Side-chain replacements in a minibinder for an Alistipes OsmC family protein

The starting design is a 74-residue minibinder that rests its first two helices against an OsmC family protein from Alistipes. All structures and binding outcomes described here are computed, and none has been measured.

Target sequence: MTEKVTLEIAPDGGYRILDGRTCDRMTPRELLLLAAARCAAETALMIMHKEQLTPRHFEITSSGSLTDEAAPIEPSFGSFHLVYRIECASEEEQAKAGRAVRLTQEKYCGMVRMLARIAPVTHETAVVTTQPAGA

Starting binder sequence: SQSQYDHEIFKMAIYALADYFYAKGDISALEELREAVRSSKEKAEREGNDYMVEKYEEVEKAIDEKIEELKAAS

Along binder helix 1, I9, M12 and L17 cover a nonpolar patch around target L31, L32, L34 and A35, while F10, Y20 and F21 meet the target helix bearing M111, M114 and I118. Binder helix 2 adds L33 against target M114. Salt bridges join binder D6 to target R38, D26 to R117, E32 to R113 and R117, and K43 to E42. Each candidate changes the binder, beginning from the best design so far.

What happens when I9V shortens a side chain in helix 1?

Result: Predicted binding is essentially unchanged, and the starting design stays. Valine touches target C23, L34 and A35 just as isoleucine does, so this patch appears to accept either branched, nonpolar residue.

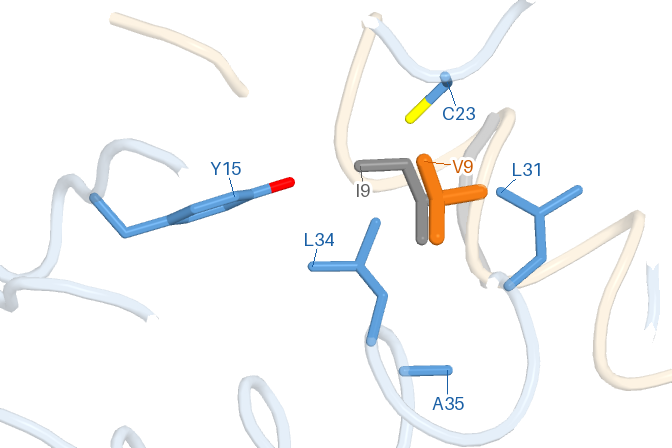
I9V is shown with the old side chain in gray, the new one in orange, and target Y15, C23, L31, L34 and A35 in blue. Dashes in these pictures mark polar contacts in a single prediction; the text counts only contacts that most of the models share.

How does the binder fare with I9R and F21I together?

Result: It is predicted to bind worse, and neither replacement is kept. The candidate cannot be placed reliably, so its contacts are unknown. Arginine brings charge to the nonpolar site at target L34 and A35, and isoleucine removes the ring that lay against target M114, R117 and I118. Either could be responsible.

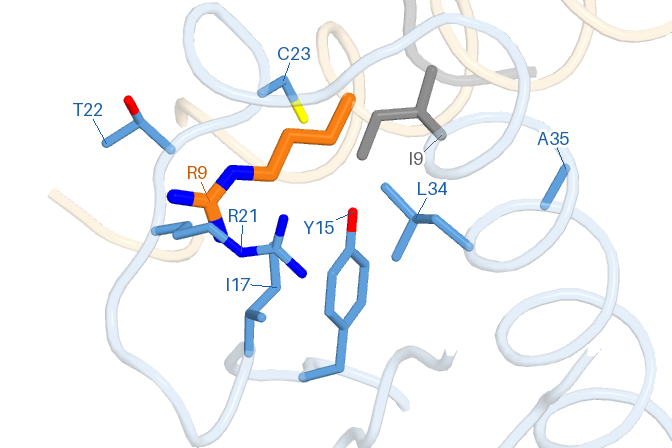
I9R is shown near target Y15, C23, L34 and A35.

What does I9N do on its own?

Result: Predicted affinity falls, so I9 remains. Asparagine is close to isoleucine in size but polar. There is no dependable pose to inspect, though the contrast with valine suggests that target C23, L34 and A35 favor a nonpolar partner.

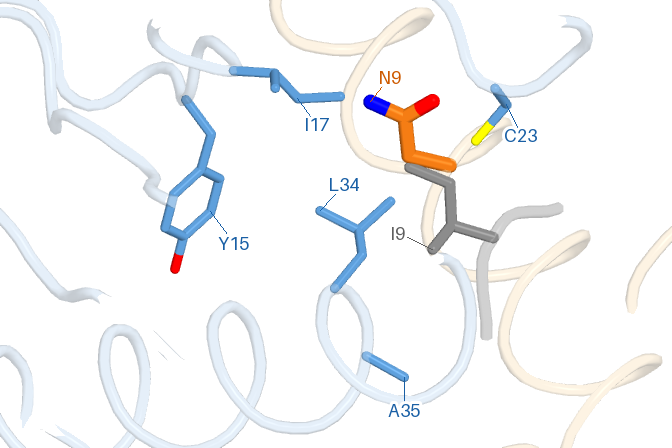
I9N is shown with target Y15, I17, C23, L34 and A35.

What comes of pairing M12V in helix 1 with L33F in helix 2?

Result: The modelled interaction gets weaker, and the pair is dropped. Beforehand, binder M12 reaches target L31 and binder L33 meets target M114; afterward, the placement is uncertain. Valine may be too short or phenylalanine too bulky, but their effects cannot be separated.

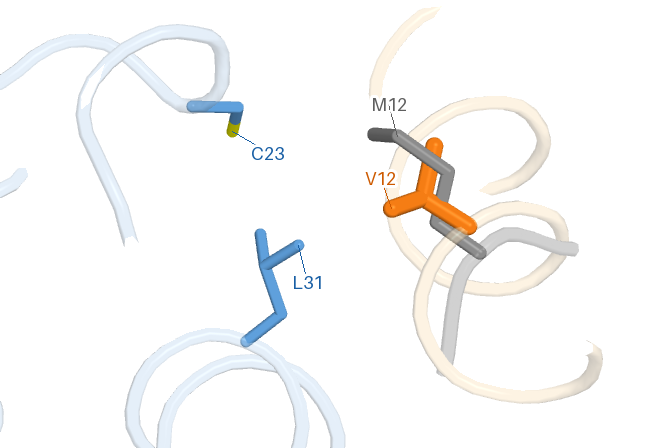
M12V, laid onto the earlier design's pose, is shown with target C23 and L31.

How about Y5E, near the beginning of helix 1?

Result: Predicted binding is improved, making this the best design so far. Glutamate lies against target C23 as tyrosine did, and binder Q2 gains contact with target G14. A flexible, charged side chain may suit this edge better than a large ring, although the contacts offer no clear explanation.

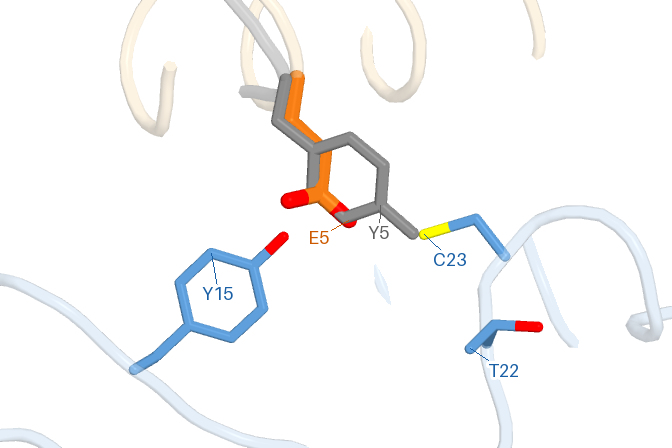
Y5E is shown beside target Y15, T22 and C23.

What if D6S in helix 1 is combined with A29L in helix 2?

Result: Predicted affinity falls sharply, and both replacements are set aside. No trustworthy pose emerges. Serine lacks the charge that paired binder D6 with target R38, while leucine may crowd the spot where alanine met target R117. The loss could come from one or both.

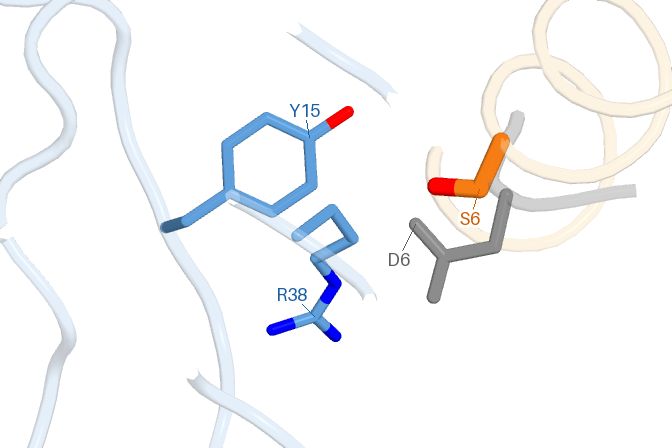
D6S, superimposed on the earlier design's pose, is shown with target Y15 and R38.

What is the effect of Q2D at the tip of helix 1?

Result: Predicted binding is reduced, so Q2 stays. Glutamine rests on target G14 and Y15, whereas aspartate finds no lasting partner, though binder D6 gains a hydrogen bond to target Y15. Another negative charge so near binder E5 and D6 may be unfavorable.

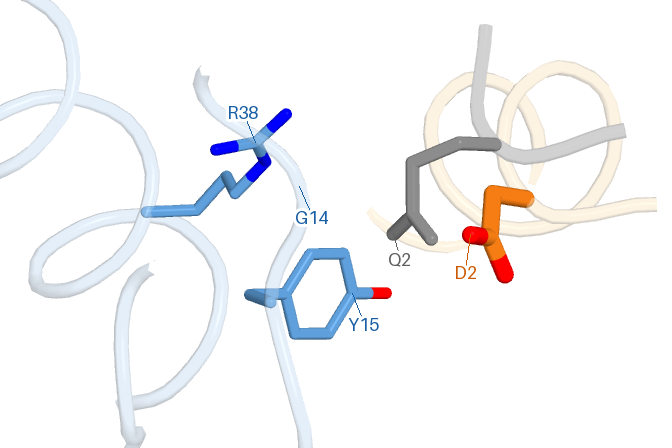
Q2D is shown with target G14, Y15 and R38.

How does A16T, midway along helix 1, affect the design?

Result: The modelled interaction gets much stronger, and this becomes the best design so far. Alanine has no consistent contact, but the larger threonine reaches P75 in a target loop, plausibly filling a gap. Binder Y20 also gains target E74, and binder Q2 forms a hydrogen bond to the backbone of target Y15. The gain comes despite binder M12 leaving target L31 and binder L17 leaving target M111.

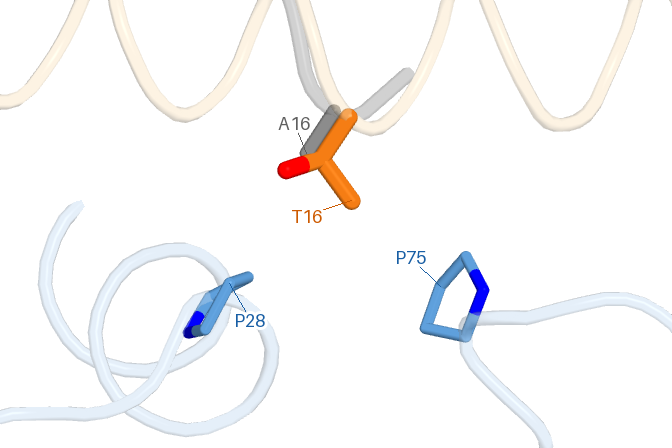
A16T is shown with target P28 and P75.

What follows from making Q2I and T16Y at once?

Result: The candidate is predicted to bind worse and is not carried forward. Isoleucine loses the hydrogen bond to target Y15 and only grazes target G14 and R38. Tyrosine exchanges target P75 for P28, R29, L32 and I73, while binder Y20 loses target E74 and P75, and binder A23 shifts from target I73 to P72. The large ring may disturb the fit against this loop, but Q2I could also contribute.

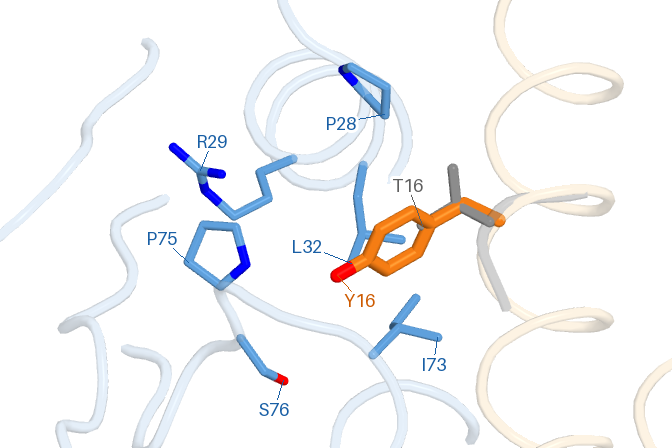
T16Y is shown among target P28, R29, L32, I73, P75 and S76.

What about Q2N alone?

Result: Predicted affinity is about the same, and Q2 is retained. Asparagine gives up the contacts with target G14 and Y15, including the hydrogen bond, so these seem dispensable. Since asparagine and aspartate are similar in size, the earlier Q2D penalty more likely reflects charge than lost reach.

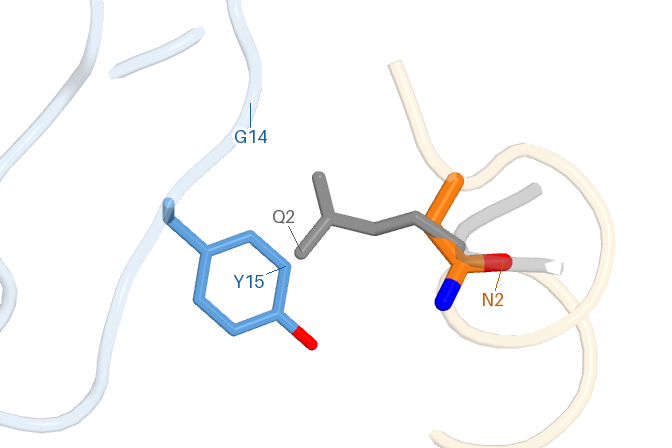
Q2N is shown beside target G14 and Y15.

What happens when T16V trades a hydroxyl for a methyl group?

Result: Predicted binding is roughly unchanged, so T16 stays. Valine keeps target P75 and adds P28. Binder M12 and L17 regain target L31 and M111, respectively, while binder A13 loses target L32. The compact, branched shape shared by threonine and valine appears to matter more than the hydroxyl.

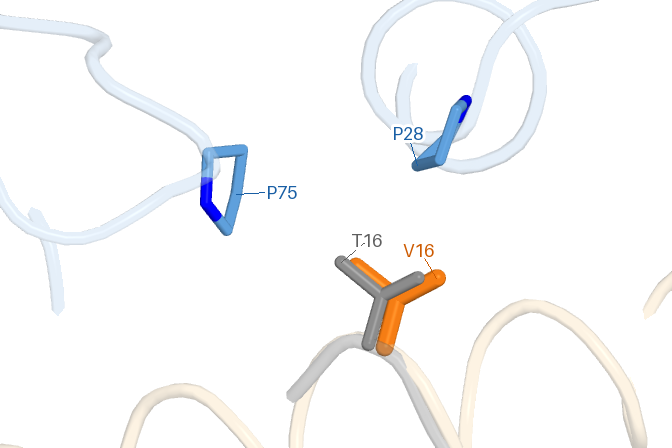
T16V is shown with target P28 and P75.

How does the design respond to Y20R in helix 1?

Result: Predicted binding is greatly reduced, and Y20 remains. Tyrosine spans target I73, E74, P75 and I118, but arginine holds only I118. Binder T16, A23 and K24 also lose their contacts with the target loop, although K24 gains a hydrogen bond to the backbone of target R117. A flexible, charged chain seems unable to support the loop as tyrosine does.

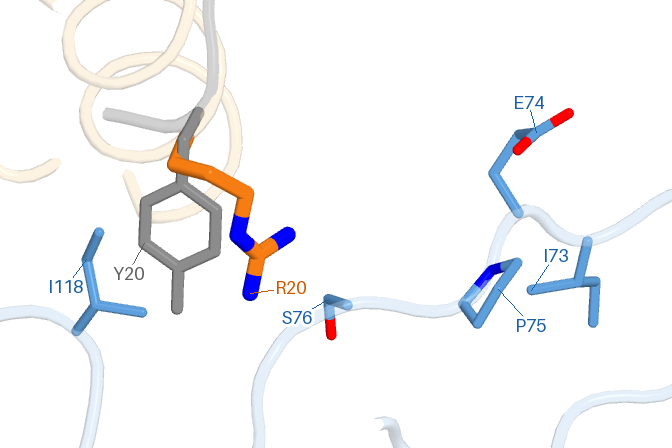
Y20R is shown with target I73, E74, P75, S76 and I118.

What does A13V do in the middle of helix 1?

Result: The modelled interaction gets much weaker, so alanine is kept. Alanine sits against target L32, and valine touches L31 and A35 as well. However, binder Q2 loses target Y15, binder I9 loses target L34, and binder Y20 picks up target S76 and F77. Extra bulk at this close approach probably pushes the helix out of position.

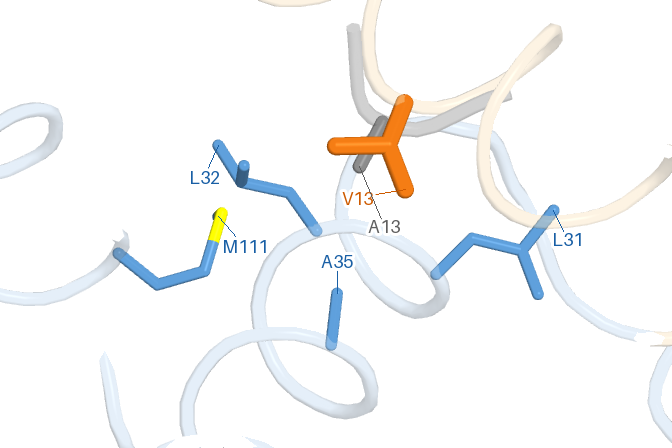
A13V is shown among target L31, L32, A35 and M111.

What is the outcome of K43M in helix 2?

Result: Predicted affinity stays about level, and the replacement is not adopted. In the best design so far, lysine only brushes target E42, and methionine makes no persistent contact. Binder L17 regains target M111. The charge at position 43 appears to contribute little.

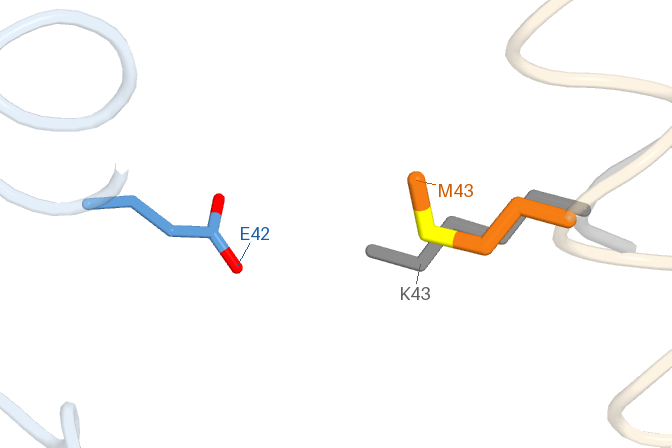
K43M is shown near target E42.

What if Y20F keeps the ring but removes its hydroxyl?

Result: This candidate is predicted to bind far worse, so tyrosine stays. Phenylalanine retains target I118 but meets L32 and F77 in place of I73, E74 and P75. Binder T16 and K24 also lose the loop. Together with Y20R, this suggests that the whole tyrosine side chain matters, although no hydrogen bond is seen that would explain the hydroxyl's role.

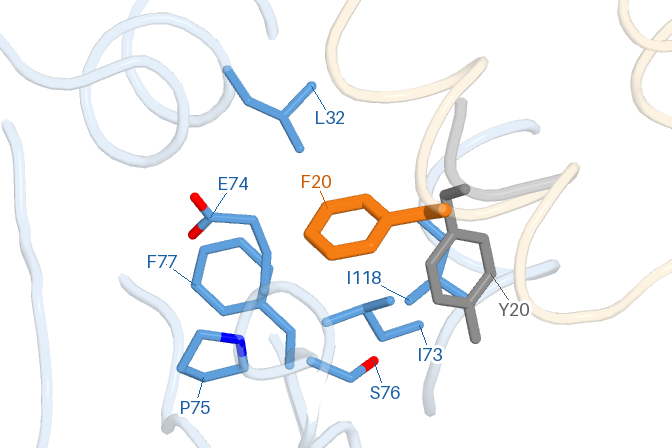
Y20F is shown with target L32, I73, E74, P75, F77 and I118.

How do D26Q, in the loop after helix 1, and A36M, in helix 2, perform together?

Result: Predicted affinity rises, and both replacements are kept. Glutamine gives up the salt bridge to target R117, leaving only a glancing contact. Methionine reaches target G110, M111 and M114, where alanine had no regular partner, and binder L17 regains target M111. The added nonpolar packing is a plausible cause, but neither replacement is tested alone.

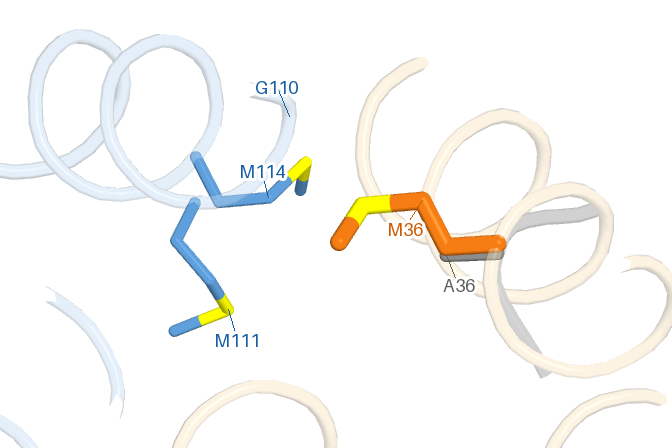
A36M is shown with target G110, M111 and M114.

The best design overall carries Y5E, A16T, D26Q and A36M. It is predicted to bind far better than the starting design, and its interface is modelled with confidence.

Final binder sequence: SQSQEDHEIFKMAIYTLADYFYAKGQISALEELREMVRSSKEKAEREGNDYMVEKYEEVEKAIDEKIEELKAAS

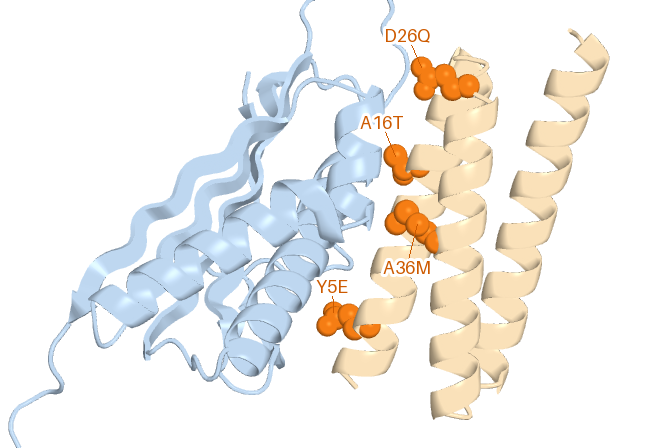
The whole final complex is shown with the target in pale blue, the binder in pale orange, and the side chains that differ from the start as orange spheres.

Against this target, the predictions favor a closely fitted first helix on the binder: isoleucine or valine at 9 for target C23, L34 and A35, a small alanine at 13 for L32, threonine or valine at 16 for P75, and tyrosine at 20 to span the I73 to P75 loop and I118. The favored design also covers target M111 and M114 with nonpolar binder residues F10, L17, F21, L33 and M36, and pairs binder D6 and E32 with target arginines, though none of these is tested individually.

At the binder's edges, the predictions prefer glutamate to tyrosine at 5 and tolerate asparagine at 2 or methionine at 43. They argue against aspartate at 2, a polar residue at 9, extra bulk at 13, arginine or phenylalanine at 20 and, less certainly, a large ring at 16.